A binder for the phage gp6-like head-tail connector protein faces a chemically mixed surface. Greasy and aromatic side chains sit among polar ones along helices and a loop, and burying a polar group is costly unless something replaces its hydrogen bonds to water.

Target sequence: MTPEEQLHPLLKSFKERMRIFHSGEDNNLSQMLESSESAILCLVGSKDSTDPQVRELILERARYAYNDQVEFFYGNFQGDLMALSLENYKPEEKHD

Starting minibinder, 80 residues: EDEDEDENETEEQFHSRILAQILYNYVRRARRRGERVPVRRIRKIIAFAKDMIKKTRGRARLQRLWQRAYDEAQELLREQ

This is the structural model for those sequences.
């Protein structure tokens, strides 16, 4: 599946959240969502973007990015990001 | 060392810096407020920061941020 032929799966949800009723920005919004997904998965150490907590963070990061405020996202969601990162952190070898 | 970090911060390095700051802020806030934090959580933070200190070898500024988070979490642990 190529990115140019598919819009991001969360695009519809994002447009509903932002009350965007046109399609003129769809490619740009899709790219923002892809960037947000990559960022959130990296930050919280997850590969599962279907997790509702991860999905919510992706959508909110994209909202902040849309408003050119992405730096504020990290501070405003630091508790959620930390909690999820610690939940997902699993050292694979035994510590001892 | 510091000059190496001025070239080009990758997206991964940027996100690592953000997470290091988040963990530091959390621990520092808990210390300032006298909050009780489950020892299990503090030890997870310490372990995570320790791993990131190793992972960021060669990135002196980023490594120092993770070191700071580690040190603060060790102090929080001692205060429990």
């Amino acid at each position: 599946m190529t990115p140019e032929e598919q819009l991001h799966p969360l695009l519809k949800s994002f447009k509903e959240r932002m009350r965007i009723f046109h399609s003129g920005e769809d490619n740009n919004l899709s790219q923002m969502l892809e960037s947000s997904e990559s960022a959130i998965l990296c930050l919280v150490g997850s590969k599962d973007s279907t997790d509702p907590q991860v999905r919510e963070l992706i959508l909110e990061r994209a909202r902040y990015a849309y408003n050119d405020q992405v730096e504020f996202f990290y501070g405003n969601f630091q508790g959620d990001l930390m909690a999820l990162s610690l939940e997902n952190y699993k050292p694979e070898e035994k510590h001892d | 060392e510091d000059e190496d970090e001025d070239e080009n911060e990758t997206e991964e390095q940027f996100h690592s810096r953000i997470l290091a700051q988040i963990l530091y802020n959390y621990v520092r806030r808990a210390r300032r407020r006298g909050e009780r934090v489950p020892v299990r959580r503090i030890r997870k933070i310490i372990a995570f920061a320790k791993d990131m200190i190793k992972k960021t070898r060669g990135r002196a500024r980023l490594q120092r941020l993770w070191q700071r988070a580690y040190d603060e979490a060790q102090e929080l642990l001692r205060e429990q």

All structures and outcomes here come from computation, with nothing measured at the bench. Each variant is built on the best design so far, called the reference. Swaps and residues belong to the binder unless marked as the target's.

Is E12V+I22Y worth synthesizing for tighter binding? No, it is predicted to bind far worse. In the reference, helix 2 sets Ile22 against target Gln78, Leu81 and Met82, while Glu12 only grazes target Cys42. Tyrosine may be too bulky at 22, but the variant cannot be placed reliably, so the cause is uncertain.

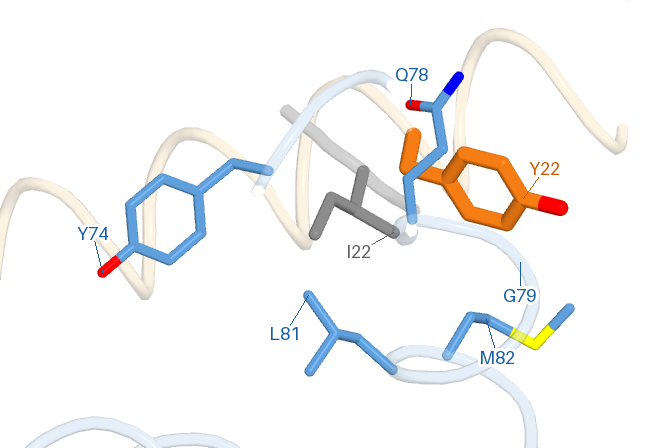
I22Y beside target Gln78, Leu81 and Met82, with the old side chain gray, the new one orange and target residues blue. Each close-up shows one of several predicted models, with close polar atoms joined by dashes; only those that persist from model to model count as bonds in the text.

How does L19I+F48W compare with the reference? It probably underperforms. Position 19 in helix 2 trades target Ser85 for Leu43. In helix 3, Trp48 keeps the contact Phe48 makes with target Tyr89 and spreads onto target Ser85 and Leu86. Asp51, however, loses its hydrogen bond to that tyrosine, perhaps because the larger ring disturbs it.

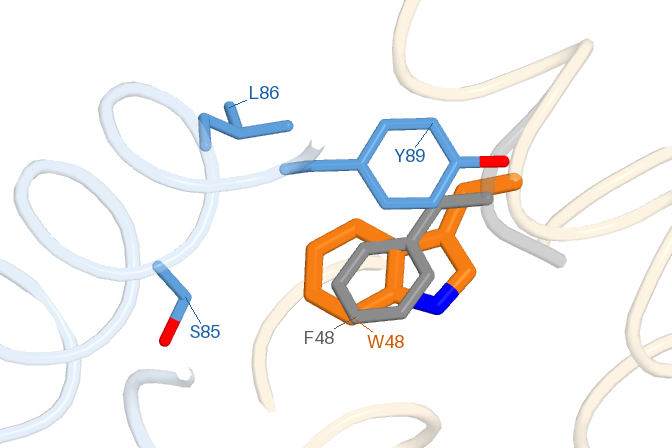
F48W beside target Ser85, Leu86 and Tyr89.

What happens to binding with E12P+H15M+G34R+A47S? It is predicted to rise sharply, and this variant becomes the reference. Pro12 rests against target Cys42, which glutamate only brushes. Met15, like histidine, meets target Ala39, Cys42 and Leu43, but its flexible, nonpolar chain plausibly suits that greasy patch better. Leu19 now reaches target Leu43 too.

In helix 3, Ser47 keeps alanine's contact with target Tyr89 and adds hydrogen bonds through both backbone and side chain. Loop position 34 has no lasting contact either way. No single swap can be given the credit.

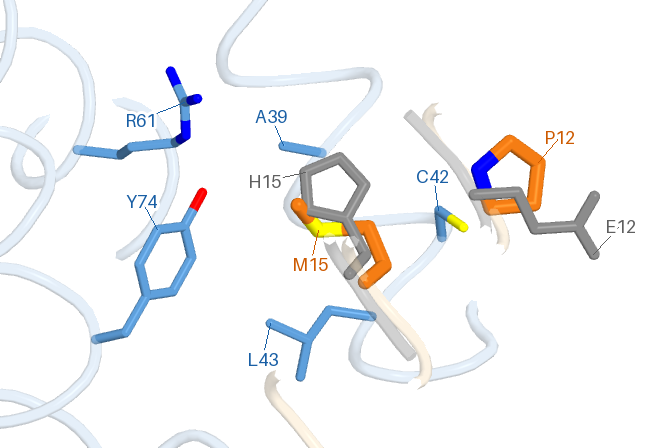
H15M and E12P near target Ala39, Cys42, Leu43 and Tyr74.

Does E1S+F48L improve the fit to the target? Yes, predicted binding improves, and both swaps carry forward. Position 1 stays off the interface. Where Phe48 touches target Ser85 and Tyr89, Leu48 touches only the tyrosine. The contacts alone do not explain the gain, though a smaller side chain may settle there more easily.

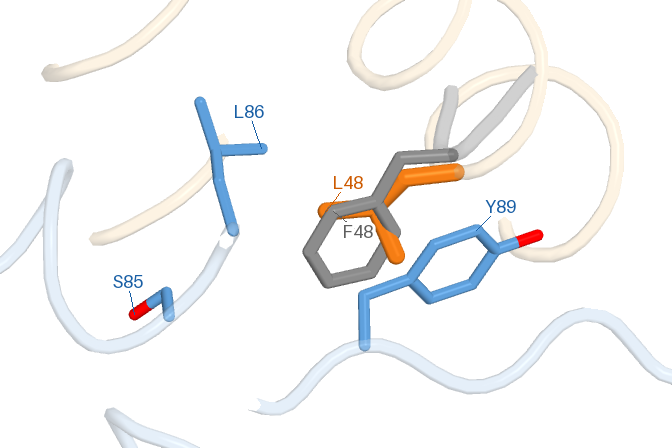
F48L beside target Ser85, Leu86 and Tyr89.

What is the verdict on E11L+M15Q+L48M+G58A? Unfavorable: weaker binding is expected. Leu11, in helix 2, exchanges a hydrogen bond to target Ser38 for packing against target Ser38 and Ala39. Gln15 keeps methionine's neighbors and hydrogen-bonds to target Tyr74, but burying its amide in a greasy patch may be costly. Met48 adds target Leu86, and loop position 58 stays clear of the target.

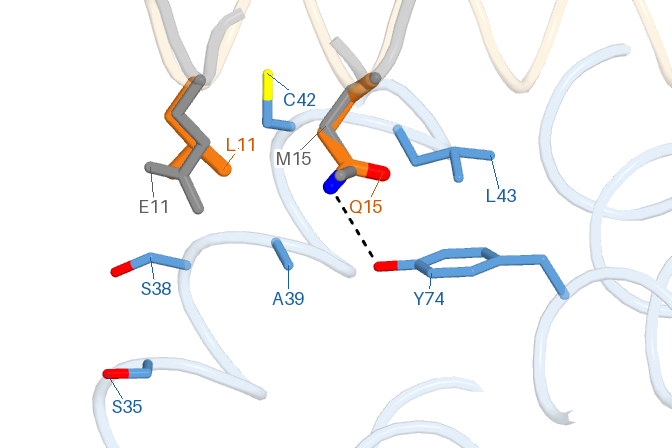
M15Q and E11L near target Ser38, Ala39, Cys42, Leu43 and Tyr74.

Is M15W+I22M worth making for higher affinity? No, modelled binding is much weaker. Trp15 keeps the same partners, Met22 trades target Met82 for Leu43, and Leu23 gains target Leu86. However, Pro12 leaves target Cys42, and Ile18 and Leu19 both leave target Leu43. This suggests that the large indole props helix 2 away, although Met22 could contribute.

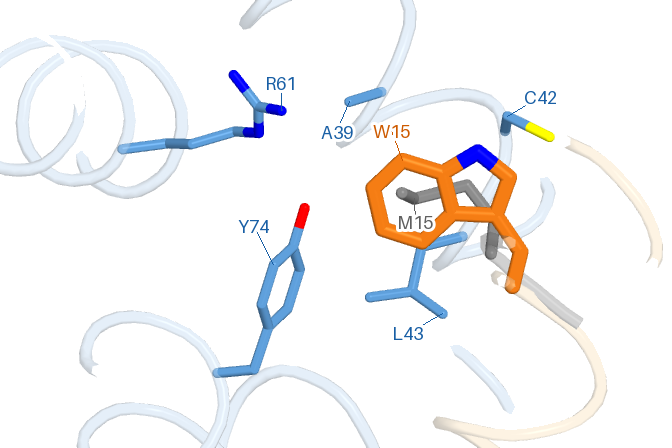
M15W among target Ala39, Cys42, Leu43 and Tyr74.

How does D6E+R28S measure up? It probably matches the reference, which stays in place. Neither position 6 in helix 1 nor position 28 in helix 2 holds a lasting contact with the target, before or after.

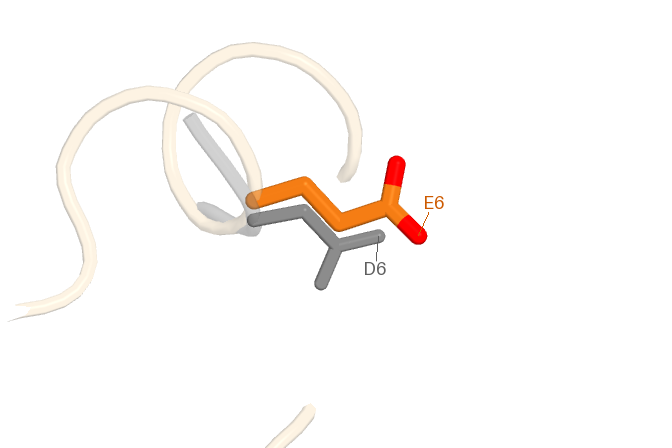
D6E, with no target residue close enough to draw.

Where does binding go with P12G+L23E+S47W+D51M? It is predicted to fall steeply, and no trustworthy bound structure emerges. In the reference, Pro12 meets target Cys42, Leu23 meets target Met82, and Ser47 and Asp51 hydrogen-bond to target Tyr89. A charge beside methionine, a helix-loosening glycine and the loss of two small polar side chains are all plausible causes.

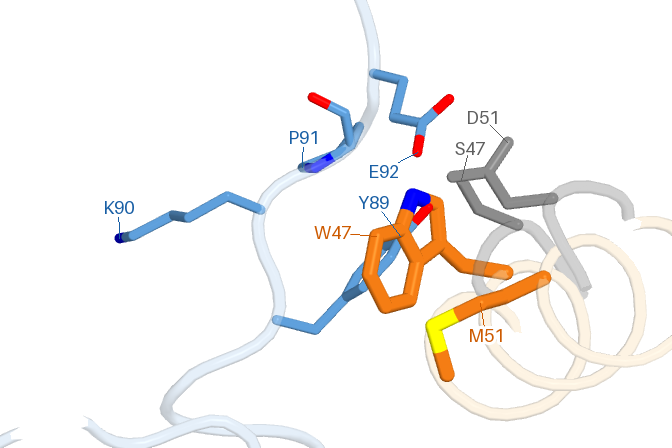
S47W and D51M, laid onto the reference pose, near target Tyr89, Pro91 and Glu92.

Does E11L+R61A improve complementarity? No, computed binding is about the same, so neither swap is kept. Leu11 again replaces the hydrogen bond to target Ser38 with packing against target Ser38 and Ala39, apparently an even trade. Binder position 61, in helix 4, lies off the interface. Asp51 gains contact with target Glu92, including a hydrogen bond to its backbone, without evident benefit.

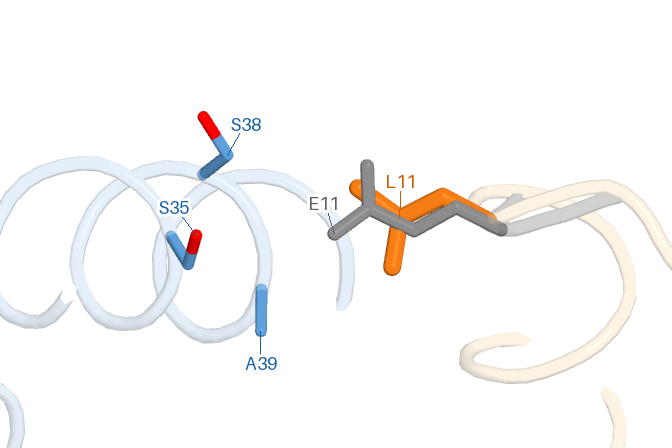
E11L beside target Ser35, Ser38 and Ala39.

What is the binding verdict on E11P+P12W+L19Y+I45Q? The prediction is strongly unfavorable. With no dependable placement, only the old contacts offer clues. Proline cannot keep Glu11's hydrogen bond to target Ser38, and large rings at 12 and 19 may crowd target Cys42 and Leu43. Glutamine also makes position 45 polar, where isoleucine in helix 3 covers target Leu86.

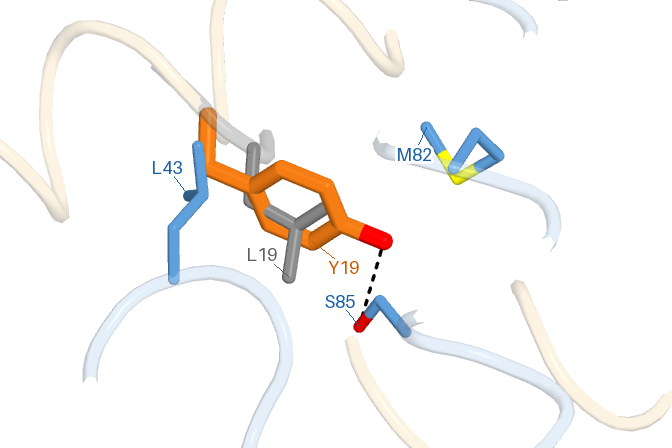
L19Y beside target Leu43, Met82 and Ser85.

Would E11H+I18W+Y26L+D51E repay synthesis? No, it is expected to bind far more weakly, and its position on the target is uncertain. Ile18 normally sits against target Leu43 and Tyr74, where tryptophan may not fit. The other swaps alter the partners of target Ser38, Met82 and Tyr89, so the blame cannot be assigned.

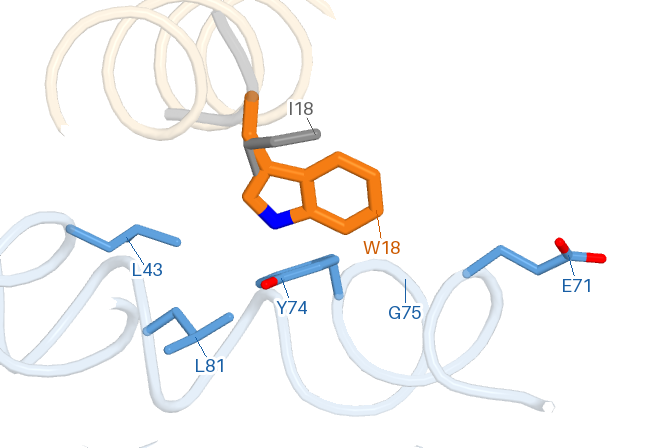
I18W, laid onto the reference pose, near target Leu43, Tyr74 and Leu81.

How does E11L+R28S fare against the reference? It probably performs about equally, and the reference stands. Leu11 leans on target Ser38 in place of hydrogen-bonding to it, while position 28 remains out of contact. That hydrogen bond looks replaceable.

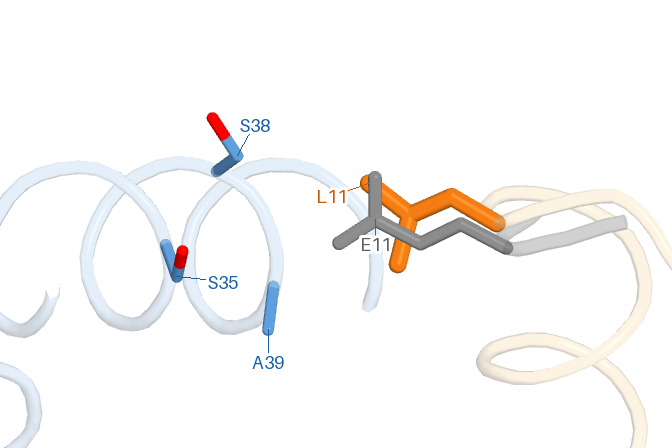
E11L near target Ser35, Ser38 and Ala39.

What does E11M+K44R do to binding? Predicted binding stays put, and the swaps are not retained. Met11 gives up the hydrogen bond and lies against target Ser38 and Cys42. In helix 3, Arg44 preserves lysine's packing against target Leu86 and the hydrogen bond to its backbone, adding another to the backbone of target Tyr89. Either long, positively charged donor seems adequate.

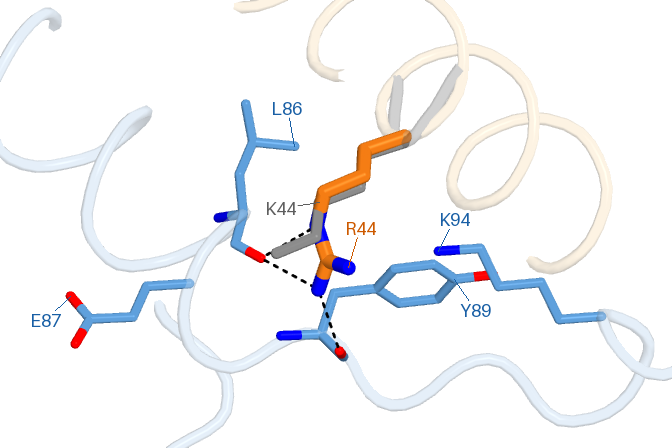
K44R beside target Leu86, Glu87 and Tyr89.

Does L19Q+L23M+Y26V+L48F make a better interface? No, modelled binding worsens. Gln19 hydrogen-bonds to the backbone of target Leu43 but leaves target Ser85, which Phe48 regains. Met23 and Val26 keep target Met82, and Val26 adds target Gln78. Elsewhere, target Met82 gains binder Ile45 but loses Ile22, and Pro12 leaves target Cys42. Looser packing along helix 2 may be responsible, as may undoing F48L.

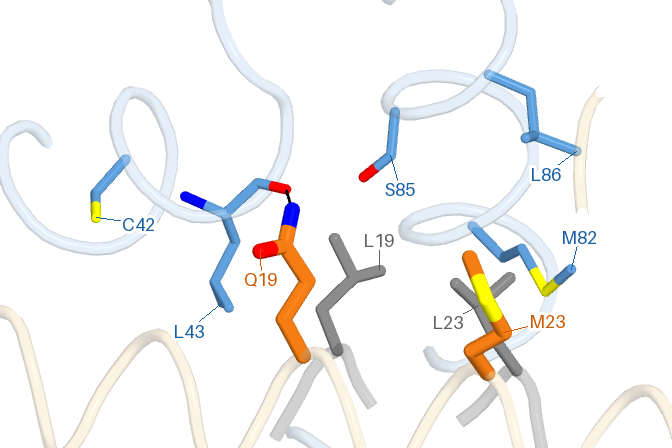
L19Q and L23M near target Leu43, Met82, Ser85 and Leu86.

What is the verdict for E11Y+P12V? Unfavorable: computed binding is weaker. Tyr11 replaces glutamate's bond to target Ser38 by lying against target Ser38 and Ala39 and hydrogen-bonding to their backbones. Asp51 also bonds to the backbone of target Glu92. Val12, though, loses proline's contact with target Cys42, which may outweigh these additions.

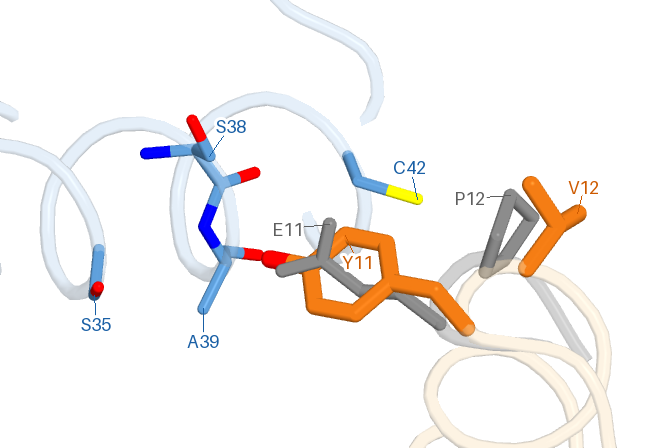
E11Y and P12V beside target Ser38, Ala39 and Cys42.

Is E11N+N25H+K44M+K55Y worth making for a tighter complex? No, predicted affinity is far lower. Asn11 loses target Ser38, and His25 loses a faint touch on target Gln78. Met44 cannot donate lysine's hydrogen bond to the backbone of target Leu86 and only skims target Leu86 and Tyr89, a plausible source of the drop. Tyr55, in helix 3, newly hydrogen-bonds to target Glu92 without rescuing the variant.

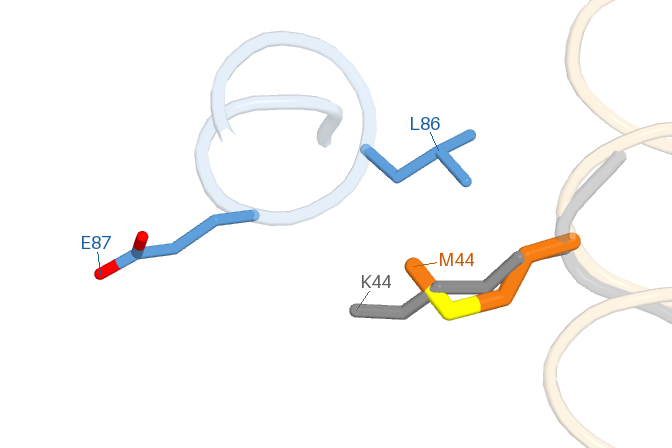
K44M beside target Leu86 and Glu87.

How does L23P+I45M+D51K+K55T compare with the reference? It probably falls far short, and no reliable complex is obtained. Proline may kink helix 2 where Leu23 meets target Met82, while Lys51 reverses the charge on a partner of target Tyr89. In the reference, Ile45 touches target Leu86 and Lys55 has no lasting contact. Their separate effects are unknown.

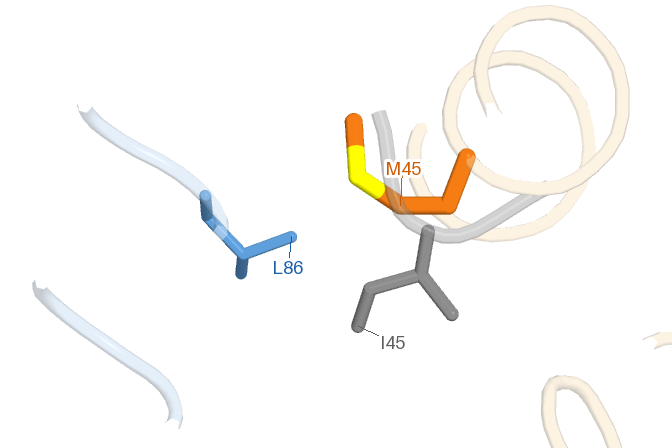
I45M, laid onto the reference pose, beside target Leu86.

What happens to binding with I45M+S47Y? It is expected to go down. Met45 keeps isoleucine's contact with target Leu86. Tyr47 still touches target Tyr89 and bonds to it through its own backbone, but serine's side-chain hydrogen bond is gone. That loss is a reasonable explanation, though neither swap is tested alone.

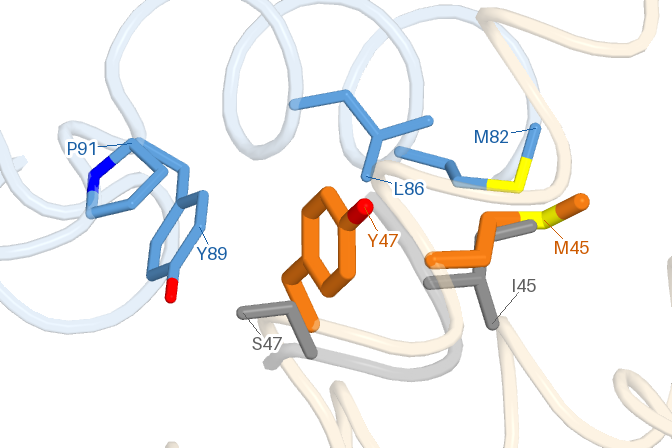
S47Y and I45M near target Met82, Leu86, Tyr89 and Pro91.

The best design overall carries E1S+E12P+H15M+G34R+A47S+F48L. It is predicted to bind far better than the start, with a confidently modelled interface.

Final sequence: SDEDEDENETEPQFMSRILAQILYNYVRRARRRRERVPVRRIRKIISLAKDMIKKTRGRARLQRLWQRAYDEAQELLREQ

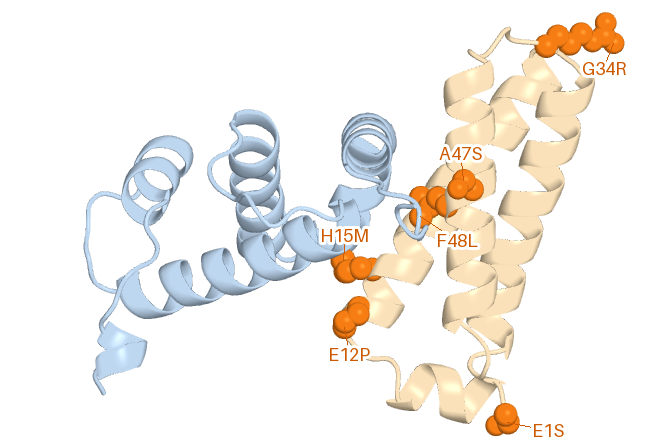
The whole final complex, with the target pale blue, the binder pale orange and side chains that differ from the start as orange spheres.

The predictions favor a largely nonpolar face on helix 2. Pro12 and Met15 cover the patch around target Cys42, Phe14 and Ile18 meet target Tyr74, and Leu19 bridges target Leu43 and Ser85. Ile22, Leu23 and Tyr26 gather around target Met82. Position 11 is more forgiving, accepting glutamate, leucine or methionine.

On helix 3, they favor lysine or arginine at 44 to reach the backbone of target Leu86, with nonpolar Ile45 alongside. Target Tyr89 appears best served by small hydrogen-bonding side chains, Ser47 and Asp51, and a moderately sized Leu48.

The swaps to avoid are inferred from combinations: bulky rings at 12, 15, 18, 19, 22, 47 or 48, polar groups in the greasy face, and proline in the middle of helix 2. Extra contacts do not reliably raise predicted affinity, especially when existing packing or hydrogen bonds are lost along the way.